Shaping an antibody against a SufE family protein

A lone lysine, long and positively charged, stands out on the patch of helices and loops considered here. It belongs to the target, a SufE family protein from the Alteromonas/Salinimonas group, and the binder is an antibody Fv.

Target sequence: MSEALLPIARQVKAAGSWDELTRQLMLAAKTLPAMPAQLKVEANQVRGCQSKVWLAYNPVLSPAFQGYSEAKIIRGVLTVLLEKANDLSGSQRPAYDYTGYLTRLGISRNISQSRADGVAQIIRRLHELAC

Starting design: VH: EVQLVESGGGLIQPGGSLRLSCAASGFTVSFFQMSWVRQAPGKGLEWVSVIYTDGDTYYADSVKGRFTISRDNSKNTLYLQMSSLRAEDTAVYYCARLYMYSMRYWGQGTMVTVSS VL: DIQMTQSPFTLSASVGDRVTITCRASQSVGLTVNWYQQKPGKAPKLLIYASSNLQSGVPSRFSGSESGTDFTLTISSLQPEDFATYYCQQGKFPPFTFGQGTKVEIK

A model of the two together, with the target as the first chain:
């Protein structure tokens, strides 16, 4: 059986054009919980991103992963990633194939190389934080 | 632990005004989408309003122009300012915290009765 | 506005029965349909989100499915604590419209 898609992921996958995908990512970004200012510190910044991105993890909180991006498109992709990451069990998080997930959703083929590089750094950080 | 406690309900005459409060604990209210949902006695659930983390607000047509959703971060409280109240506004009013398109946490509600 | 048409309005069933409740959206909502349970005098409780995802702490006898704009909540073997009113709700765009509700009663 195929894995059931989460709500935001399903909206993104249904996009039939670059314009609609961009719109869905902007809508997704609007749903992301705000990140507390005390977590928007340099220690939580994702290295290698063109715009500022923060990511923090505390497995006893709901949501366990918190993140923010100053760039709206990246914030949309981050929202899709965090929807999945926060739905996984703690044992699943360290090794989940987020890159394959974004490819399955059609995001990978529709973002610039510089955005793709930043997203790769976010994914690397998701794995590191979960270990 | 996430908790939501509504207050400010009561009996009011048609045309009157009332402000409902939803005190939040275990999270910061301005960091989440927050919504009001109402339920008339013996009836189903009716969505009333939402406020997004960026401050955008939306309202059901039945309350648009009469109700205002707001929040006060210093008090960690969501509000519903109701004016020009009508008999059909009689309901239990719930506040809810949204996450990823669903209402994950609910208060226990506060009753508003609009009657002569 | 997206209308959510729920059926039946009332359902009589016995403990152990398989119960099916349906909800039809008047237009595409994607898969952002949620199901809530409400007992008398209590706030609603989320059961199913995104049509088929079980909320944490909800028994596995509850399941959700979809086909186009038709959404289904199923209780595989009804238990005494499941007698309640159930609501579907679209969560994609404001207005976040609820179905009319289905009251599940003891036969």
């Amino acid at each position: 059986m195929s894995e059931a898609l989460l709500p935001i992921a399903r909206q993104v996958k249904a996009a039939g054009s670059w314009d609609e995908l961009t719109r869905q990512l902007m809508l997704a970004a609007k749903t992301l919980p705000a990140m507390p200012a005390q977590l928007k510190v340099e220690a939580n910044q994702v290295r290698g991103c063109q715009s500022k991105v923060w990511l923090a993890y505390n497995p006893v909180l709901s949501p366990a992963f918190q993140g923010y991006s100053e760039a709206k498109i990246i914030r949309g992709v981050l929202t899709v990633l965090l929807e999945k990451a926060n739905d996984l069990s703690g044992s699943q998080r360290p090794a989940y194939d987020y890159t394959g997930y974004l490819t399955r959703l059609g995001i990978s083929r529709n973002i610039s190389q510089s955005r793709a590089d930043g997203v790769a750094q976010i994914i690397r950080r998701l794995h590191e934080l979960a270990c | 632990e996430v908790q939501l406690v509504e207050s400010g309900g009561g009996l009011i005459q048609p045309g009157g005004s009332l402000r409902l409060s939803c005190a939040a604990s275990g999270f910061t209210v301005s960091f989440f989408q927050m919504s009001w949902v109402r339920q008339a006695p013996g009836k189903g659930l009716e969505w009333v309003s939402v406020i997004y983390t960026d401050g955008d607000t939306y309202y059901a047509d039945s309350v648009k122009g009469r109700f205002t959703i707001s929040r006060d971060n210093s008090k960690n409280t969501l509000y519903l300012q109701m004016s020009s109240l009508r008999a059909e506004d009689t309901a239990v009013y719930y506040c809810a915290r949204l996450y990823m398109y669903s209402m994950r946490y609910w208060g226990q509600g506060t009753m508003v009765t609009v009657s002569s | 506005d997206i209308q959510m048409t729920q059926s039946p309005f009332t359902l009589s069933a016995s403990v152990g029965d398989r119960v099916t409740i349906t909800c039809r959206a008047s237009q595409s909502v994607g898969l952002t349909v949620n199901w809530y349970q409400q007992k008398p005098g209590k706030a609603p409780k989320l059961l199913i989100y995104a049509s088929s995802n079980l909320q944490s702490g909800v028994p596995s006898r509850f399941s959700g499915s979809e086909s186009g704009t038709d959404f289904t909540l199923t209780i595989s073997s009804l238990q005494p604590e499941d007698f309640a009113t159930y609501y579907c709700q679209q969560g994609k765009f404001p207005p976040f419209t609820f179905g009319q509700g289905t009251k599940v009663e003891i036969k």

Numbering is sequential along each chain and follows no antibody scheme. However believable they look, all structures and outcomes here are computed, not measured. Each variant is made from the running best, initially the starting design, and compared with it.

What does heavy-chain Y99→L do in CDR-H3? It gives a poorer predicted binder, so tyrosine stays. Leucine gives up an aromatic ring and a hydroxyl, but neither design can be placed reliably on the target, so contacts cannot explain the result.

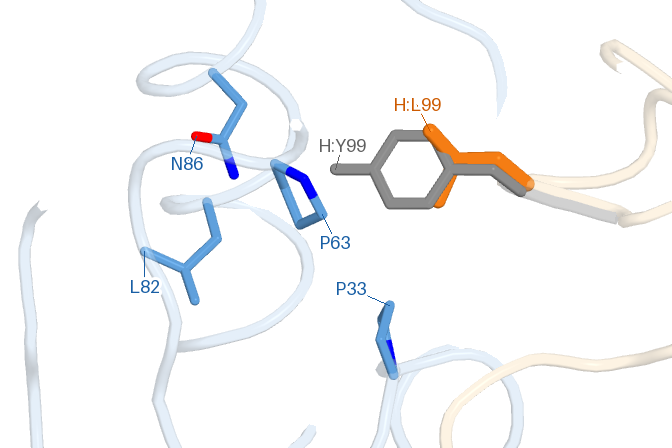
Heavy-chain Y99→L, with the old side chain in gray, the new one in orange and target P33, P63, L82 and N86 in blue. Dashes in these pictures mark polar contacts in a single prediction; the description keeps to bonds found in a majority of the models.

How do heavy-chain Y52→E and T53→S fare together in CDR-H2? The variant is a poorer predicted binder and is dropped. It trades a ring for a negative charge and removes a methyl group. Its placement remains uncertain, and neither substitution can be blamed alone.

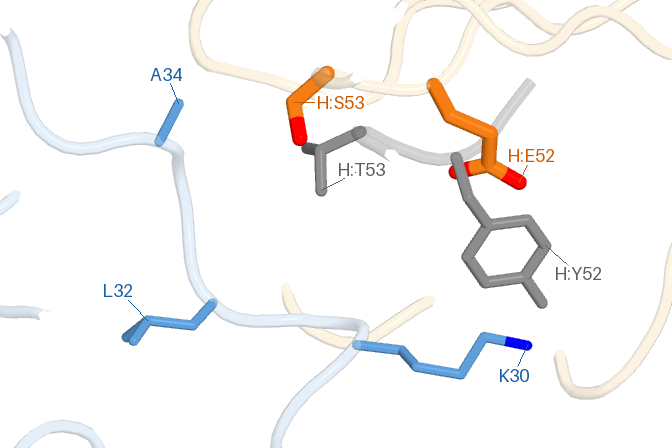
Heavy-chain Y52→E and T53→S, with target K30, L32 and A34.

What follows from light-chain V29→T and L31→N in CDR-L1? The result is a far better predicted binder and becomes the running best. With two hydrophobic side chains made polar, the antibody now takes a defined position: light-chain N31 rests against target R10, and light-chain T29 grazes target Q11. Polar residues plausibly suit this polar stretch of helix, though their separate contributions are unknown.

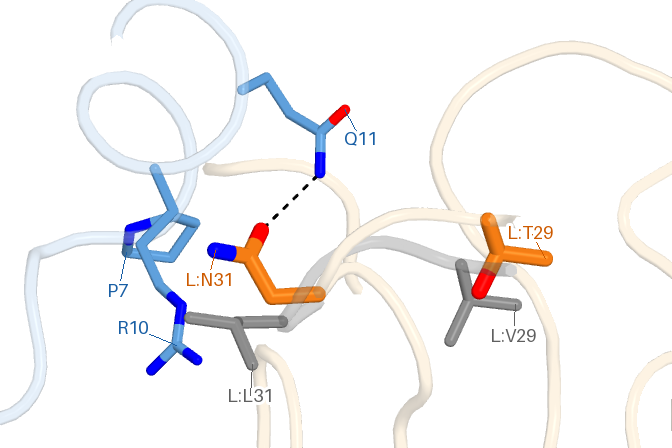
Light-chain V29→T and L31→N, with target P7, R10 and Q11.

What about heavy-chain F31→Q in CDR-H1? This is a better predicted binder, and the substitution is carried forward. Phenylalanine lies against target A34 and P36, with a backbone-to-backbone hydrogen bond to A34. Glutamine keeps that bond and replaces the packing with a side-chain hydrogen bond to the A34 backbone, which may suit this loop better. Heavy-chain M100 also gains contact with target I8.

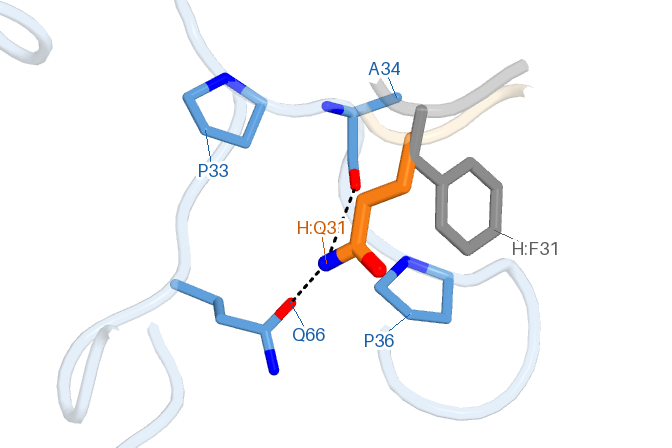
Heavy-chain F31→Q, with target P33, A34, P36 and Q66.

How does heavy-chain Y101→L fare in CDR-H3? It yields a better predicted binder, the new running best. Tyrosine contacts target P7, I8, L27 and T31, while leucine keeps only P7 and I8. Elsewhere, heavy-chain F32 reaches target P63 and light-chain N53 hydrogen-bonds to the backbone of target L5. Heavy-chain Q33 loses target T31, and light-chain K92 loses both its hydrogen bond to target Q11 and its contact with L27. The smaller side chain may let the interface settle more comfortably.

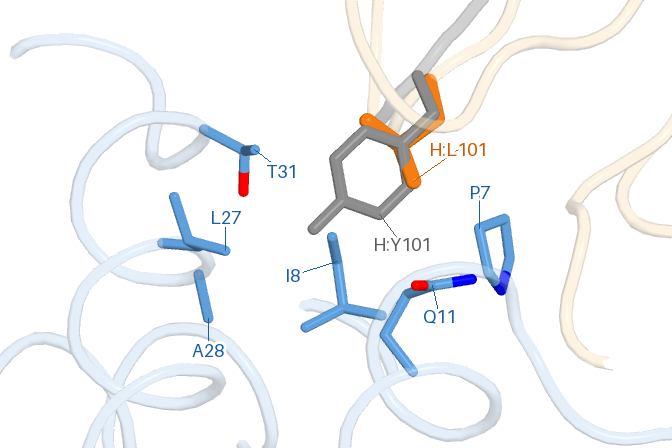
Heavy-chain Y101→L, with target P7, I8, Q11, L27, A28 and T31.

What does light-chain K92→Y do in CDR-L3? The variant is about as good a predicted binder as the running best and is not kept. Lysine rests against target Q11. Tyrosine does too, while also contacting target Q24 and hydrogen-bonding to R23 and Q24, and light-chain F93 gains target L27. These added contacts bring no clear benefit.

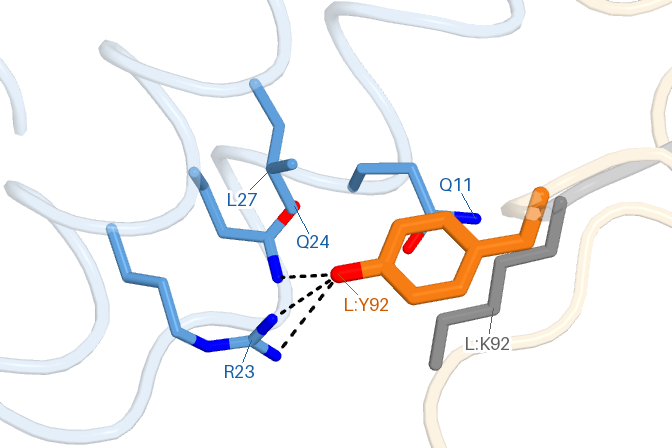
Light-chain K92→Y, with target Q11, R23, Q24 and L27.

And heavy-chain Y99→W? It makes neither a better nor a poorer predicted binder, so tyrosine remains. Tyrosine here lies against target P33, and the larger tryptophan extends to P63 and N86 as well. The position seems to accommodate a bigger ring without rewarding it.

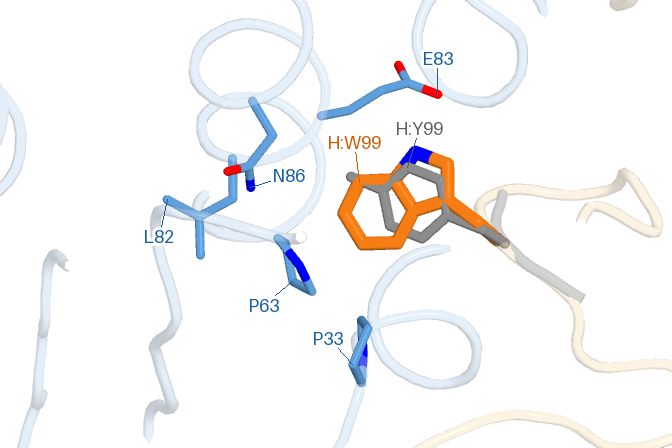
Heavy-chain Y99→W, with target P33, P63, L82, E83 and N86.

What happens when heavy-chain F32→L and D54→L join light-chain T32→I and K92→R? A far poorer predicted binder results, and all four are discarded. Heavy-chain L32 keeps target P33 but loses P63, and heavy-chain L54 forfeits the salt bridge to target K30. Light-chain I32 exchanges a hydrogen bond to target Q11 for packing against P7 and Q11. Light-chain R92 leaves that glutamine and brings its positive charge near target R23.

Elsewhere, light-chain N31 gains target R10, while heavy-chain Y52 and M100 lose target K30 and T79, respectively. Lost polar pairings and charge repulsion are likely causes, but no substitution is isolated.

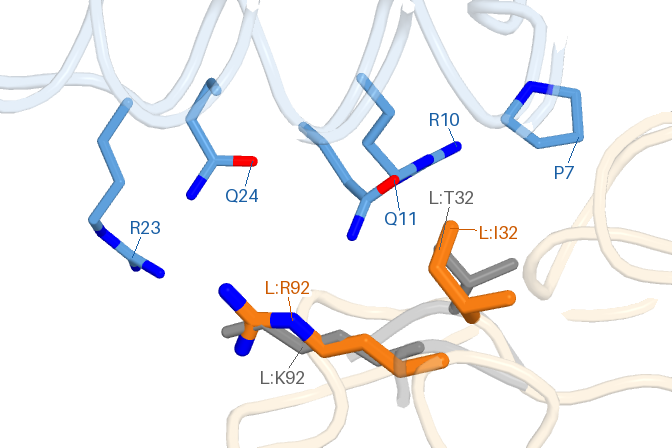
Light-chain T32→I and K92→R, with target P7, R10, Q11, R23 and Q24.

What comes of heavy-chain S102→I with light-chain G30→L, N53→S and K92→Y? The combination is a better predicted binder and becomes the running best. In CDR-H3, heavy-chain I102 brushes target P7, where serine has no lasting contact. In CDR-L1, light-chain L30 meets target A14, replacing glycine's backbone hydrogen bond to target Q11. In CDR-L2, light-chain S53 gives up the bond to target L5. Light-chain Y92 lies against target I8, Q11 and L27 and hydrogen-bonds to Q24.

Heavy-chain Y99 also gains packing with target P63 and N86 and a hydrogen bond to N86. Heavy-chain L101 loses target P7 and I8, and light-chain Y49 loses P7. The new nonpolar contacts may outweigh the losses, but credit belongs to the set, especially as K92→Y alone changes little.

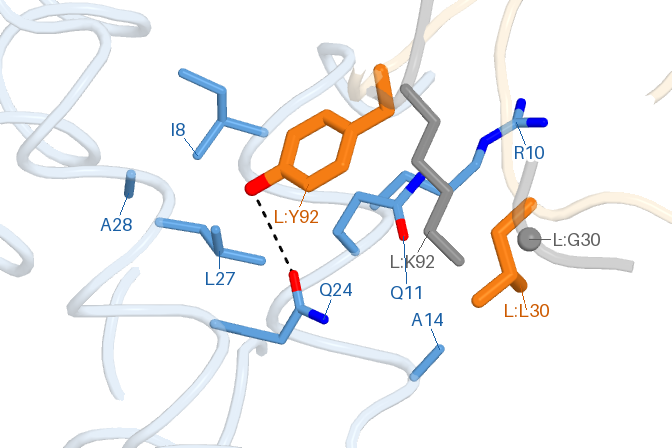
Light-chain G30→L and K92→Y, with target residues including I8, Q11, A14, Q24 and L27.

How do heavy-chain F32→V in CDR-H1 and Y58→R in CDR-H2 fare? They make a poorer predicted binder and are dropped. Phenylalanine spans target P33 and P63, whereas valine only skims P33. Arginine loses tyrosine's faint contact with target K30, and heavy-chain Y99 loses its packing against target N86. Aromatic rings sit well on prolines, so shrinking heavy-chain F32 is a plausible cause, as is adding positive charge near the lysine.

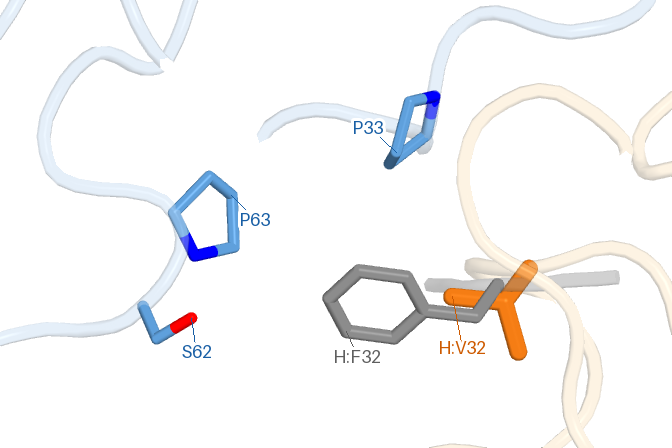
Heavy-chain F32→V, with target P33, S62 and P63.

What does heavy-chain Y52→R do? This variant is a far poorer predicted binder, and the running best stands. Tyrosine lies along target K30, but arginine merely grazes target T31. The salt bridge from heavy-chain D54 to K30 disappears, as do hydrogen bonds from light-chain N31 and Y92 to target Q11 and Q24. New hydrogen bonds to target A34, S62 and R10 do not compensate. Replacing the ring with a positive side chain probably disrupts the pocket around the lysine.

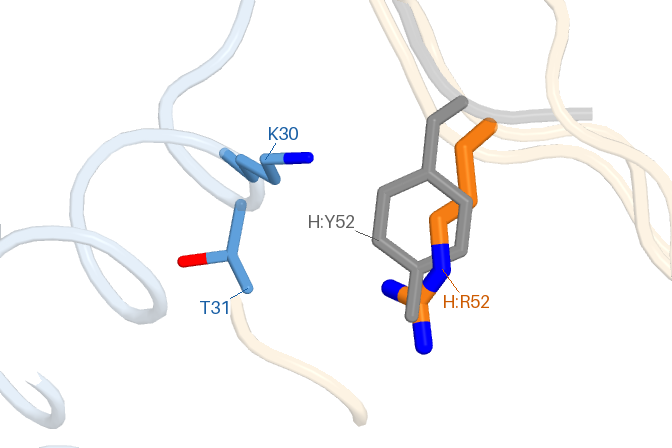
Heavy-chain Y52→R, with target K30 and T31.

What about light-chain Y92→F? It is a comparable predicted binder and is not adopted. Phenylalanine keeps the packing against target I8, Q11 and L27 but lacks the hydroxyl that bonds to Q24, suggesting that this bond adds little.

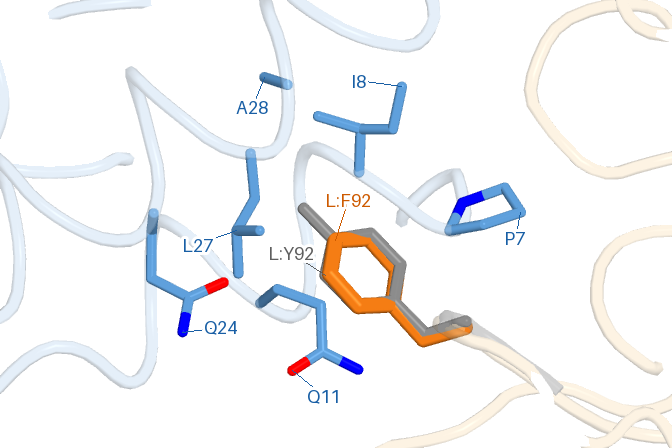
Light-chain Y92→F, with target P7, I8, Q11, Q24, L27 and A28.

How does light-chain F93→L fare next door? The result is about as good a predicted binder, so phenylalanine stays. Both side chains contact target L27, which suggests that a ring is optional here. Light-chain Y49 gains target L6, while light-chain Y92 loses L27.

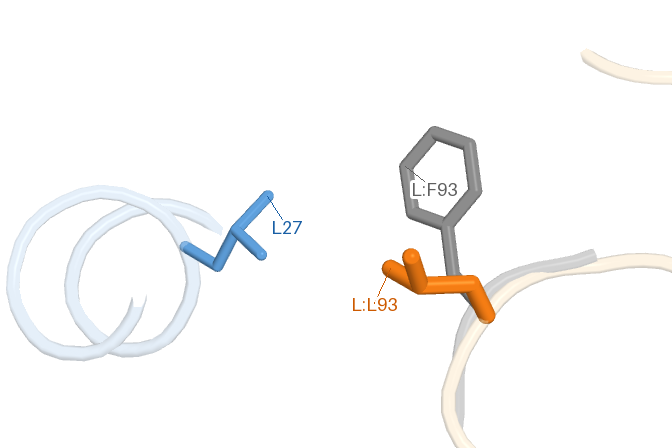
Light-chain F93→L, with target L27.

What follows from heavy-chain D54→N and L101→F? The pair gives a poorer predicted binder and is not kept. Neutral asparagine cannot form aspartate's salt bridge and only brushes target K30, although heavy-chain Y58 gains a hydrogen bond to that lysine. Phenylalanine adds target P7 and I8 to leucine's contact with T31, while heavy-chain Y99 and light-chain Y92 lose packing against target N86 and L27, respectively. The missing charge, the return of a ring at position 101, or both may be responsible.

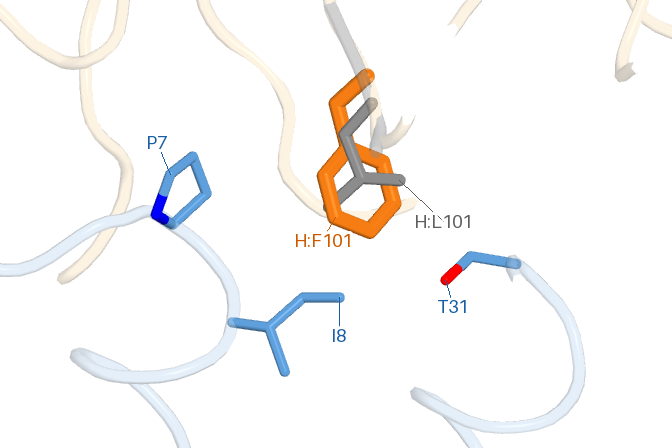
Heavy-chain L101→F, with target P7, I8 and T31.

The overall best carries heavy-chain F31→Q, Y101→L and S102→I with light-chain V29→T, G30→L, L31→N, N53→S and K92→Y. It is a far better predicted binder than the starting design, and its interface is modelled with confidence.

Final design: VH: EVQLVESGGGLIQPGGSLRLSCAASGFTVSQFQMSWVRQAPGKGLEWVSVIYTDGDTYYADSVKGRFTISRDNSKNTLYLQMSSLRAEDTAVYYCARLYMLIMRYWGQGTMVTVSS VL: DIQMTQSPFTLSASVGDRVTITCRASQSTLNTVNWYQQKPGKAPKLLIYASSSLQSGVPSRFSGSESGTDFTLTISSLQPEDFATYYCQQGYFPPFTFGQGTKVEIK

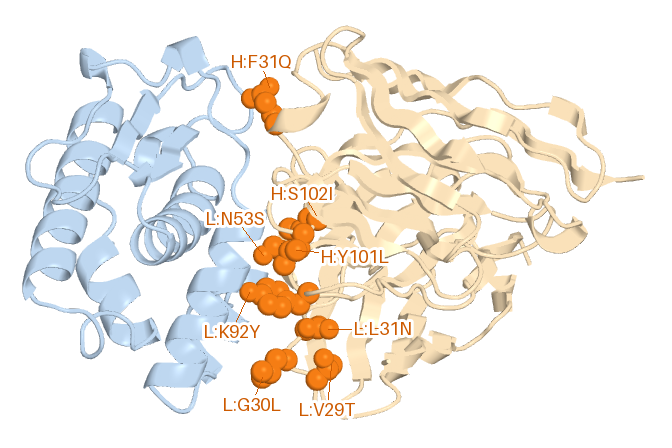
The whole final complex, with the target in pale blue, the binder in pale orange and side chains that differ from the start as orange spheres.

What does this target want from a binder? Around target K30, the predictions favor an aromatic ring with acidic neighbors, supplied by heavy-chain Y52, D54 and D56. Over target P33 and P63 they favor rings at heavy-chain 32 and 99. Glutamine is preferred to phenylalanine at heavy-chain 31, beside the backbone of target A34, and leucine to tyrosine at heavy-chain 101.

On the light chain, the favored design sets polar N31 and T32 against target Q11 and R10, and nonpolar L30 against target A14. Near target L27, tyrosine or phenylalanine serves at light-chain 92, and phenylalanine or leucine at 93. Other modelled contacts are untested by substitution, as is that of heavy-chain D56: light-chain E66 pairs with target R10, light-chain Y49 bonds to target D87, and heavy-chain M100 lies against target I8, T79 and E83.

The predictions argue most directly against arginine at heavy-chain 52. With less certainty, because these substitutions come in groups, they also discourage removing the charge of heavy-chain D54, shrinking heavy-chain F32, making light-chain T32 hydrophobic and placing arginine near target R23.